# Side-chain swaps in an antibody Fv directed at a YgiT-type zinc finger

The target is a YgiT-type zinc finger protein. Its modelled binding site spans strands and neighbouring loops, combining acidic side chains, a threonine-rich stretch and small nonpolar patches.

Target sequence: MGRGFVEEEIMRCLICKRGSTEPGTTTVTLERDGLIMVIKGVPAQVCENCAEAYVDEKVASELLTSAEAAAKSGAKVEIREYVTA

Starting Fv: VH: EVQLLESGGGLVQPGGSLRLSCAASGFDLEDYAMSWVRQAPGKGLEWVSSIFAGNNNTYYADSVKGRFTISRDNSKNTLYLQMNSLRAEDTAVYYCARLNVRPDGGPYGQQVWGQGTTVTVSS VL: QAVLTQPASLSASPGASASLTCTLRSGISVGYLVIYWYQQKPGSPPQYLLRYYSDSKKQQGSGVPSRFSGSKDASANAGILLISGLQSEDEADYYCMIKYSNLPVFGGGTKLTVL

This is the structural model for those sequences.
């Protein structure tokens, strides 16, 4: 059985299977060693149908690194905007 | 055959209320985000409200927030727009739409629009 | 201050091409958004034509002729609808739309006249 070439599959929502995902933003909440970190405006592919958001692995790794640093600094709650500029 | 049919428009005085209905056939409303889009006479398209699939979260344009309520009854496969405290600027043709577009371009890759129902708010 | 700006009108000859623009306001980059296009004839609901993000992420609406195509002009911060080989039935109003914070926002529309 063959799989066709699949650029459109990147746009299909994996949860609702009805909608397409499109570039957008989402709020991510991370919990780490007693820290709660809320990051607003995180780039994601967002489903037009059910609002499920898919964060790229590179972006997800960046957020996790930030949370680990904040937890080591003793922070318990942090709210941030995603943007390095 | 996928169709949307609006009803419930009419003439109403400022401050009055109307409930618009949108009957869906050929697909289940609960599976899709649904929207209301309006067009005032001689004007462009304006998004009014949406209800998302799954979580049923609702969203409204600032111009109607607090006055309009979108809902659906999945057992009747019908979308509603309850319009309260109507104003002259709410005069428009109201379209019910399924704006979801699947990537594959087939029958599910079409948007579905109703023919519209006319609301006139005048004293 | 409008999120999307379209010229109010455009005229072109049968057989020619029309290039319809949809310009995003400063602070919103066309490069990060999918641009949707609609045709509307008098007395009818809008008809979905196509959406364009990039040459590798685009979709033609079902039954829409290939002479309708989308693109972007990054230097103008604009989405583009190109209609080639204009026919008299292409005379209509054309709207662009984006999803801003995941909610639809329409342009003001362009009335295309084919003379």
């Amino acid at each position: 059985m063959g799989r066709g070439f699949v650029e459109e599959e990147i746009m299909r929502c994996l949860i609702c299977k009805r909608g397409s995902t499109e570039p957008g933003t989402t709020t991510v909440t991370l919990e780490r060693d007693g820290l709660i970190m809320v990051i607003k405006g995180v780039p994601a592919q967002v489903c037009e149908n059910c609002a499920e958001a898919y964060v790229d692995e590179k972006v997800a790794s960046e957020l996790l690194t930030s949370a680990e640093a904040a937890a080591k600094s003793g922070a318990k709650v942090e709210i941030r905007e995603y943007v390095t500029a | 055959e996928v169709q949307l049919l609006e009803s419930g428009g009419g003439l109403v005085q400022p401050g009055g209320s109307l409930r618009l209905s949108c009957a869906a056939s050929g697909f289940d409303l609960e599976d899709y985000a649904m929207s209301w889009v309006r067009q005032a006479p001689g004007k462009g398209l304006e998004w009014v409200s949406s209800i998302f699939a799954g979580n049923n979260n609702t969203y409204y344009a600032d111009s109607v927030k607090g006055r309009f309520t979108i809902s659906r009854d999945n057992s009747k496969n019908t979308l509603y727009l309850q319009m309260n405290s109507l104003r002259a600027e709410d005069t428009a043709v109201y379209y019910c739409a399924r704006l979801n577009v699947r990537p594959d371009g087939g029958p599910y890759g079409q948007q579905v629009w109703g023919q519209g129902t006319t609301v006139t708010v005048s004293s | 201050q409008a999120v999307l700006t379209q010229p109010a009108s455009l005229s072109a000859s049968p057989g020619a091409s029309a290039s319809l623009t949809c310009t995003l306001r400063s602070g919103i980059s066309v490069g990060y958004l999918v641009i949707y296009w609609y045709q509307q004839k008098p007395g009818s609901p809008p008809q979905y034509l196509l959406r364009y993000y990039s040459d590798s992420k685009k979709q033609q609406g079902s039954g829409v002729p290939s002479r309708f195509s989308g693109s972007k002009d990054a230097s103008a911060n604009a989405g583009i609808l190109l209609i080639s080989g204009l026919q008299s039935e292409d005379e209509a109003d054309y709207y662009c739309m984006i999803k801003y914070s995941n909610l639809p926002v329409f342009g003001g529309g362009t009335k295309l006249t084919v003379l």

Binder residues carry the prefix H: (heavy chain) or L: (light chain), and target residues have none. Numbering is sequential along each chain. All structures and binding effects described here, however reasonable they look, are computed rather than measured. Each design is made from, and compared with, the best design so far.

## 1. H:F52T + L:Y36G

In the starting Fv, H:F52 in CDR-H2 rests against N49, C50 and A51, while L:Y36 in CDR-L1 contacts and hydrogen-bonds to E22. The swaps are predicted to destabilize the complex and are dropped. No reliable pose emerges, so lost aromatic packing is only a possible explanation.

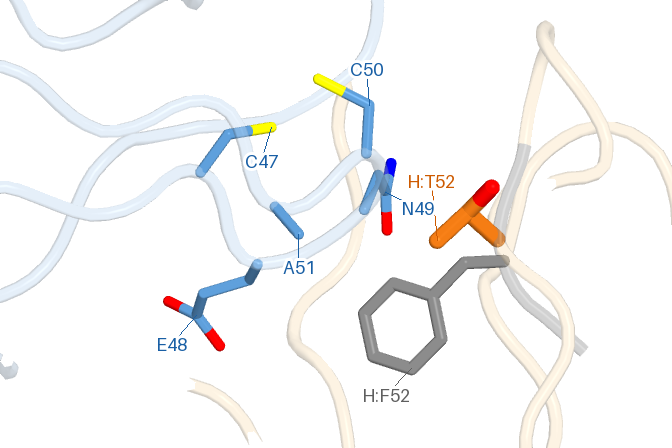
H:F52T beside N49, C50 and A51, with the old side chain gray, the new one orange and target residues blue. Only one of the repeated predictions is pictured each time, with dashes for its possible hydrogen bonds; the description keeps to bonds found in a majority of the models.

## 2. H:R102G + L:S101D

H:R102 in CDR-H3 grazes S20, and L:S101 in CDR-L3 has no lasting target contact. This pair is computed to be favorable and is carried forward. H:G102 forms a backbone hydrogen bond to E48, while L:D101 hydrogen-bonds to T25, T27 and the T26 backbone. Glycine may let its loop approach more closely, and aspartate suits the threonines' hydrogen-bond donors.

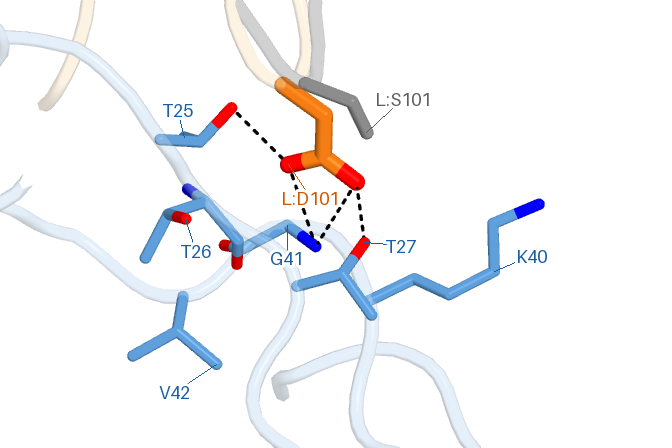
L:S101D near T25, T26 and T27, with the old binder superposed on the new pose.

## 3. H:V101I + L:R51Y

H:V101 makes a backbone hydrogen bond to E48, and the framework residue L:R51 forms a salt bridge with E22. The design is computed to be unfavorable and is set aside. The pose shifts, H:I101 only brushes E22 and E48, and L:Y51 makes no steady contact. Losing either polar interaction could be responsible.

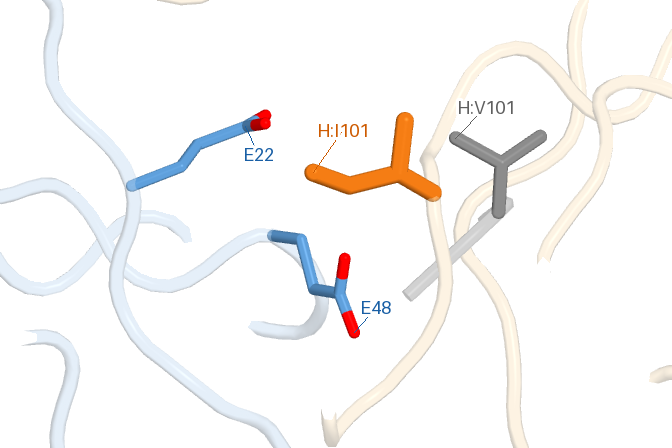
H:V101I with E22 and E48.

## 4. L:K57L + L:D101W

L:K57 in CDR-L2 lightly touches P23 and Q45, while L:D101 bonds to T25 through T27. Predicted stability is about unchanged, and neither swap is kept. In a shifted pose, L:L57 meets E9 and L:W101 lies against K40 and G41. New packing may offset the lost hydrogen bonds.

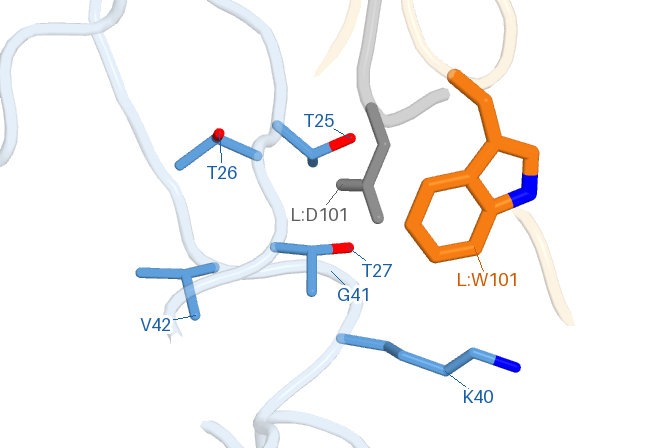
L:D101W with T25 through T27, K40 and G41.

## 5. H:G102R + L:L33F

H:G102 bonds through its backbone to E48, and L:L33 in CDR-L1 sits against G24. Together the swaps are predicted to destabilize the complex, and both are discarded. The restored arginine merely skims E8, I10 and E48, while L:F33 contacts T25. The missing backbone bond is a plausible cause, although the phenylalanine may contribute.

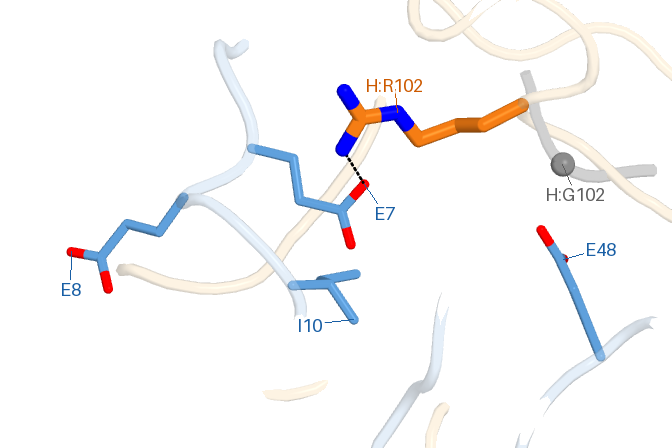
H:G102R near E8, I10 and E48.

## 6. H:F52M + L:N102Y

H:F52 here covers C50 and A51, and L:N102 in CDR-L3 also contacts A51. The result is computed to be roughly neutral, so the best design so far stands. H:M52 reaches N49, C50 and A51, and L:Y102 stays on A51. Methionine, large and nonpolar, can apparently supply packing much like the ring's.

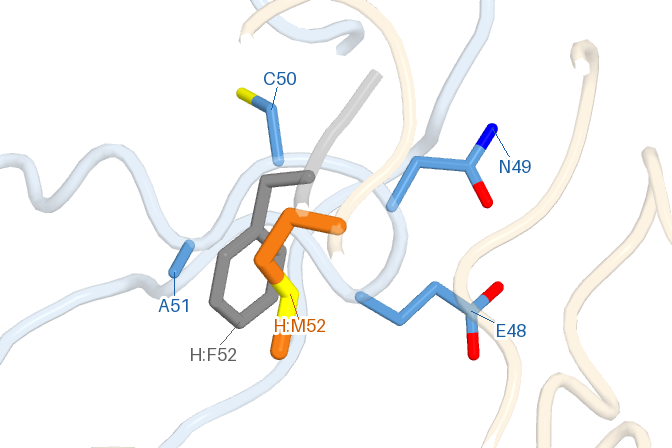
H:F52M beside N49, C50 and A51.

## 7. L:K57F + L:N102Y

L:K57 has only glancing contact with P23 and Q45, and L:N102 lies against A51. These swaps are predicted to stabilize the complex, and both are retained. L:F57 spreads over E9, I10, E22 and P23, whereas L:Y102 keeps the same partner. The broader aromatic packing of L:F57 is the likelier reason, though it is not tested alone.

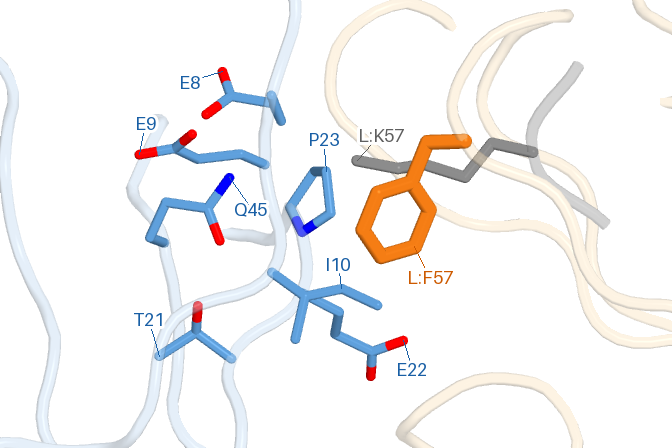
L:K57F among E9, I10, E22 and P23.

## 8. L:Y36R + L:Y102W

L:Y36 both packs against and hydrogen-bonds to E22, and L:Y102 contacts A51. The combination is computed to be unfavorable and is not kept. L:R36 forms a salt bridge with E22, and L:W102 adds contact with T26. However, the salt bridges from L:K99 to E22 and L:R25 to E81 disappear, as does H:D31 packing against R18. Another cation near E22 may simply displace an existing partner.

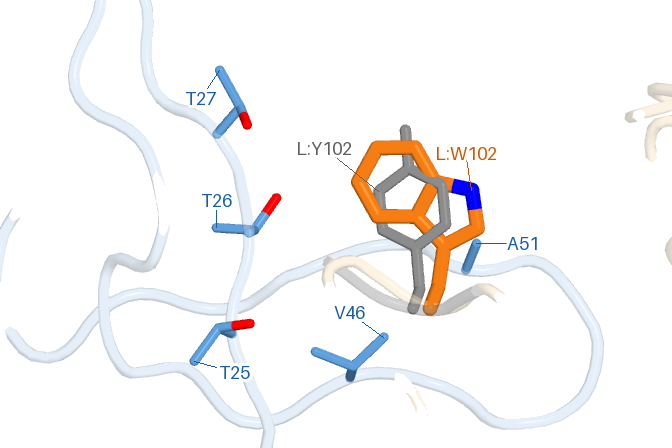
L:Y102W near T26 and A51.

## 9. H:Y32W + L:R51Y

H:Y32 in CDR-H1 just reaches N49, while L:R51 pairs with E22. The swaps are predicted to destabilize the complex and are dropped. H:W32 remains peripheral, the salt bridge is gone, and L:Y36 no longer packs against E22. Taken with design 3, this suggests that L:R51 matters, although neither design isolates it.

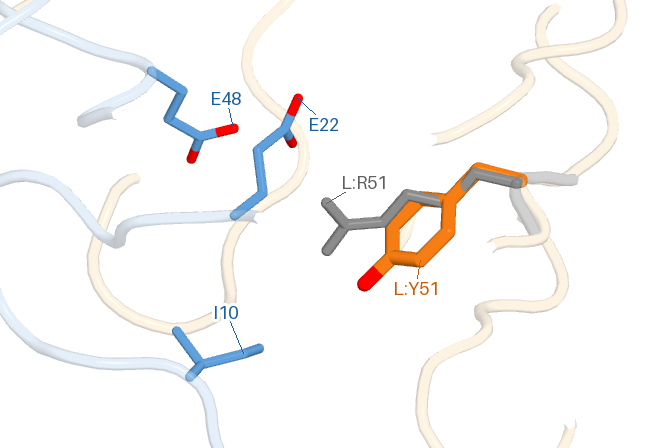
L:R51Y with I10, E22 and E48.

## 10. L:Y32F + L:P104A

L:Y32 in CDR-L1 lies across P43, Y82 and T84, and L:P104 in CDR-L3 has no regular target contact. Computed to be favorable, this becomes the best design so far. L:F32 keeps the same neighbours, L:A104 stays off the target, and L:Y102 gains a hydrogen bond to T26. The patch seems not to need the L:Y32 hydroxyl, but the contacts do not show which swap helps.

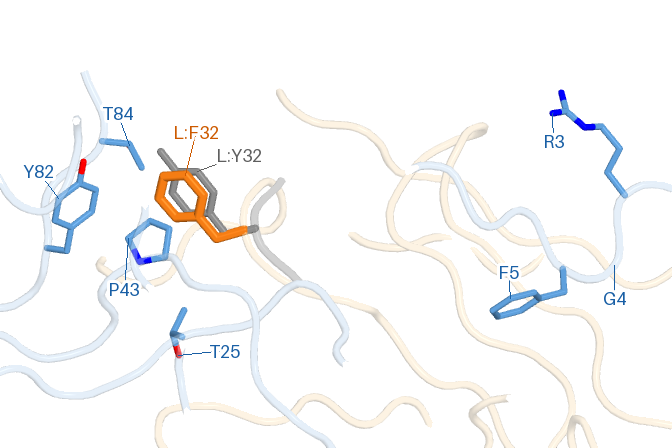
L:Y32F beside P43, Y82 and T84.

## 11. H:D104S + L:D101S

H:D104 in CDR-H3 contacts G19 and sits near the like-charged E48. L:D101 bonds to T25, T27 and the backbones of T26 and G41. The pair is computed to be unfavorable, so both aspartates stay. H:S104 loses steady contact, and L:S101 keeps only backbone-mediated bonds with T25 and G41. These losses probably outweigh any relief of charge repulsion.

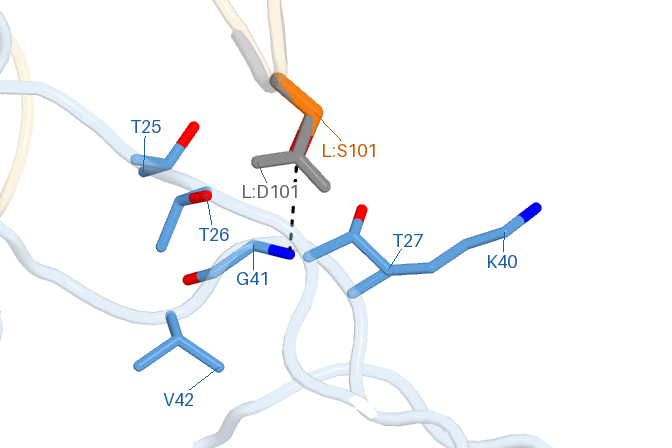
L:D101S with T25, T26, T27 and G41.

## 12. H:G102H + L:Y102D

H:G102 has its backbone bond to E48, while L:Y102 hydrogen-bonds to T26 and rests on A51. The swaps are predicted to leave stability much the same and are not adopted. H:H102 grazes S20 and E48, and L:D102 scarcely reaches A51. A new hydrogen bond from L:Y100 to E81 may compensate.

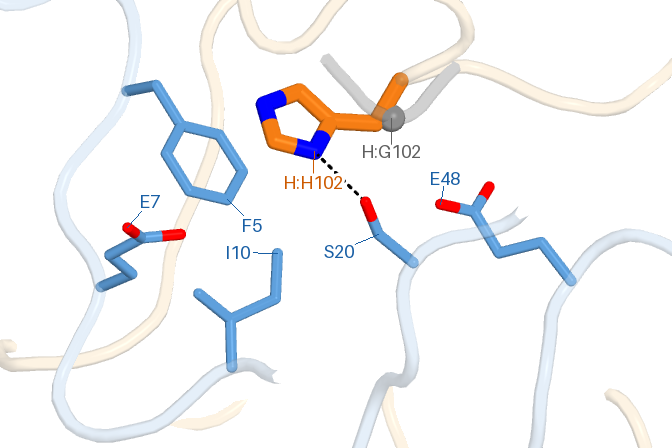
H:G102H near S20 and E48.

## 13. H:N57P + L:Y102N

H:N57 in CDR-H2 has no consistent target contact, whereas L:Y102 engages T26 and A51. This design is predicted to stabilize the complex and is carried forward. H:P57 lightly touches C50, the restored L:N102 brushes T25, V46 and A51, and H:N55 loses its bond to the C50 backbone. The contacts do not explain the gain, though proline might stiffen the loop.

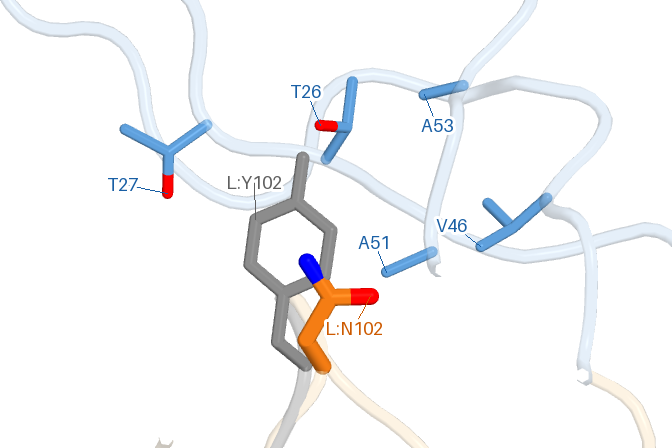
L:Y102N with T26, V46 and A51.

## 14. H:F52L + H:V101I

H:F52 covers N49, C50 and A51, and the H:V101 backbone bonds to E48. The swaps are computed to be unfavorable and are discarded. H:L52 retains C50 and A51 but loses N49, while H:I101 preserves the backbone bond. Reduced packing or the bulkier isoleucine may outweigh gains elsewhere, including a salt bridge from L:R51 to E48.

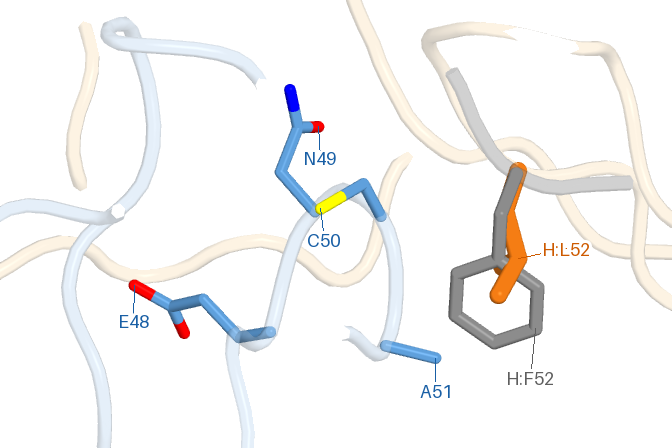
H:F52L beside N49, C50 and A51.

## 15. H:F52E + L:Y100G

H:F52 lies over N49 through A51, and L:Y100 in CDR-L3 rests against G41. The pair is predicted to destabilize the complex strongly and is rejected. H:E52 hardly touches C50 and A51, and L:G100 has no steady contact. The pose shifts, and H:A53 and H:N100 lose their hydrogen bonds to N49. Placing a charge at a packing position while removing another ring probably unseats this region.

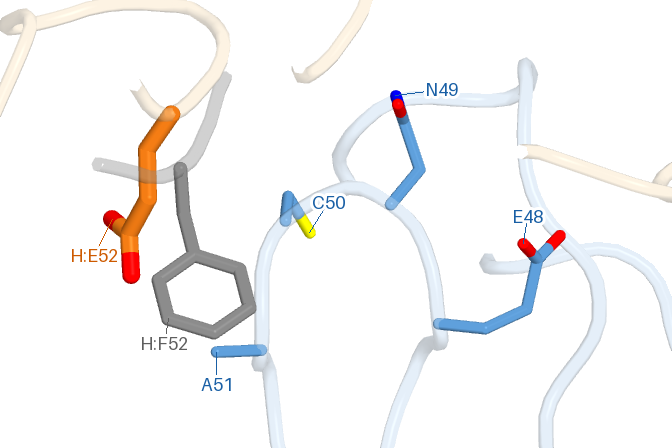
H:F52E with E48, N49, C50 and A51.

## The resulting Fv and what the target favors

Design 13 is the best overall, with a complex predicted to be far more stable than the starting one. It carries H:N57P + H:R102G + L:Y32F + L:K57F + L:S101D + L:P104A.

Final Fv: VH: EVQLLESGGGLVQPGGSLRLSCAASGFDLEDYAMSWVRQAPGKGLEWVSSIFAGNNPTYYADSVKGRFTISRDNSKNTLYLQMNSLRAEDTAVYYCARLNVGPDGGPYGQQVWGQGTTVTVSS VL: QAVLTQPASLSASPGASASLTCTLRSGISVGFLVIYWYQQKPGSPPQYLLRYYSDSFKQQGSGVPSRFSGSKDASANAGILLISGLQSEDEADYYCMIKYDNLAVFGGGTKLTVL

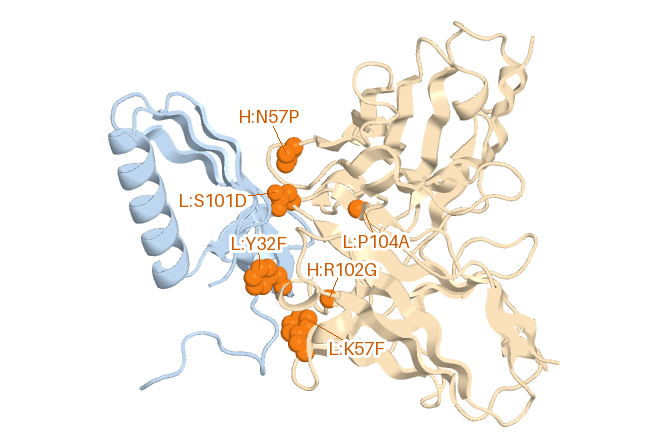
The final complex, with the target pale blue, the binder pale orange and side chains that differ from the start as orange spheres.

The predictions favor a binder that surrounds E22 with the positive charges of L:R51 and L:K99 and the hydrogen-bonding ring of L:Y36. The E48 and N49 loop is held largely by heavy-chain backbone bonds, for which glycine suits H:102, and H:D31 pairs with R18. Aspartate at L:101 matches the threonine stretch, although tryptophan appears tolerated in a shifted pose.

For packing, the predictions favor phenylalanine at H:52, L:32 and L:57, with methionine a possible alternative at H:52. L:102 does not appear to need a large side chain. Designs fare worse in the predictions when they replace L:Y36 or L:R51, put threonine, leucine or glutamate at H:52, or introduce isoleucine at H:101, arginine at H:102 or serine at L:101. Because the swaps come in pairs, each single-position preference remains an inference.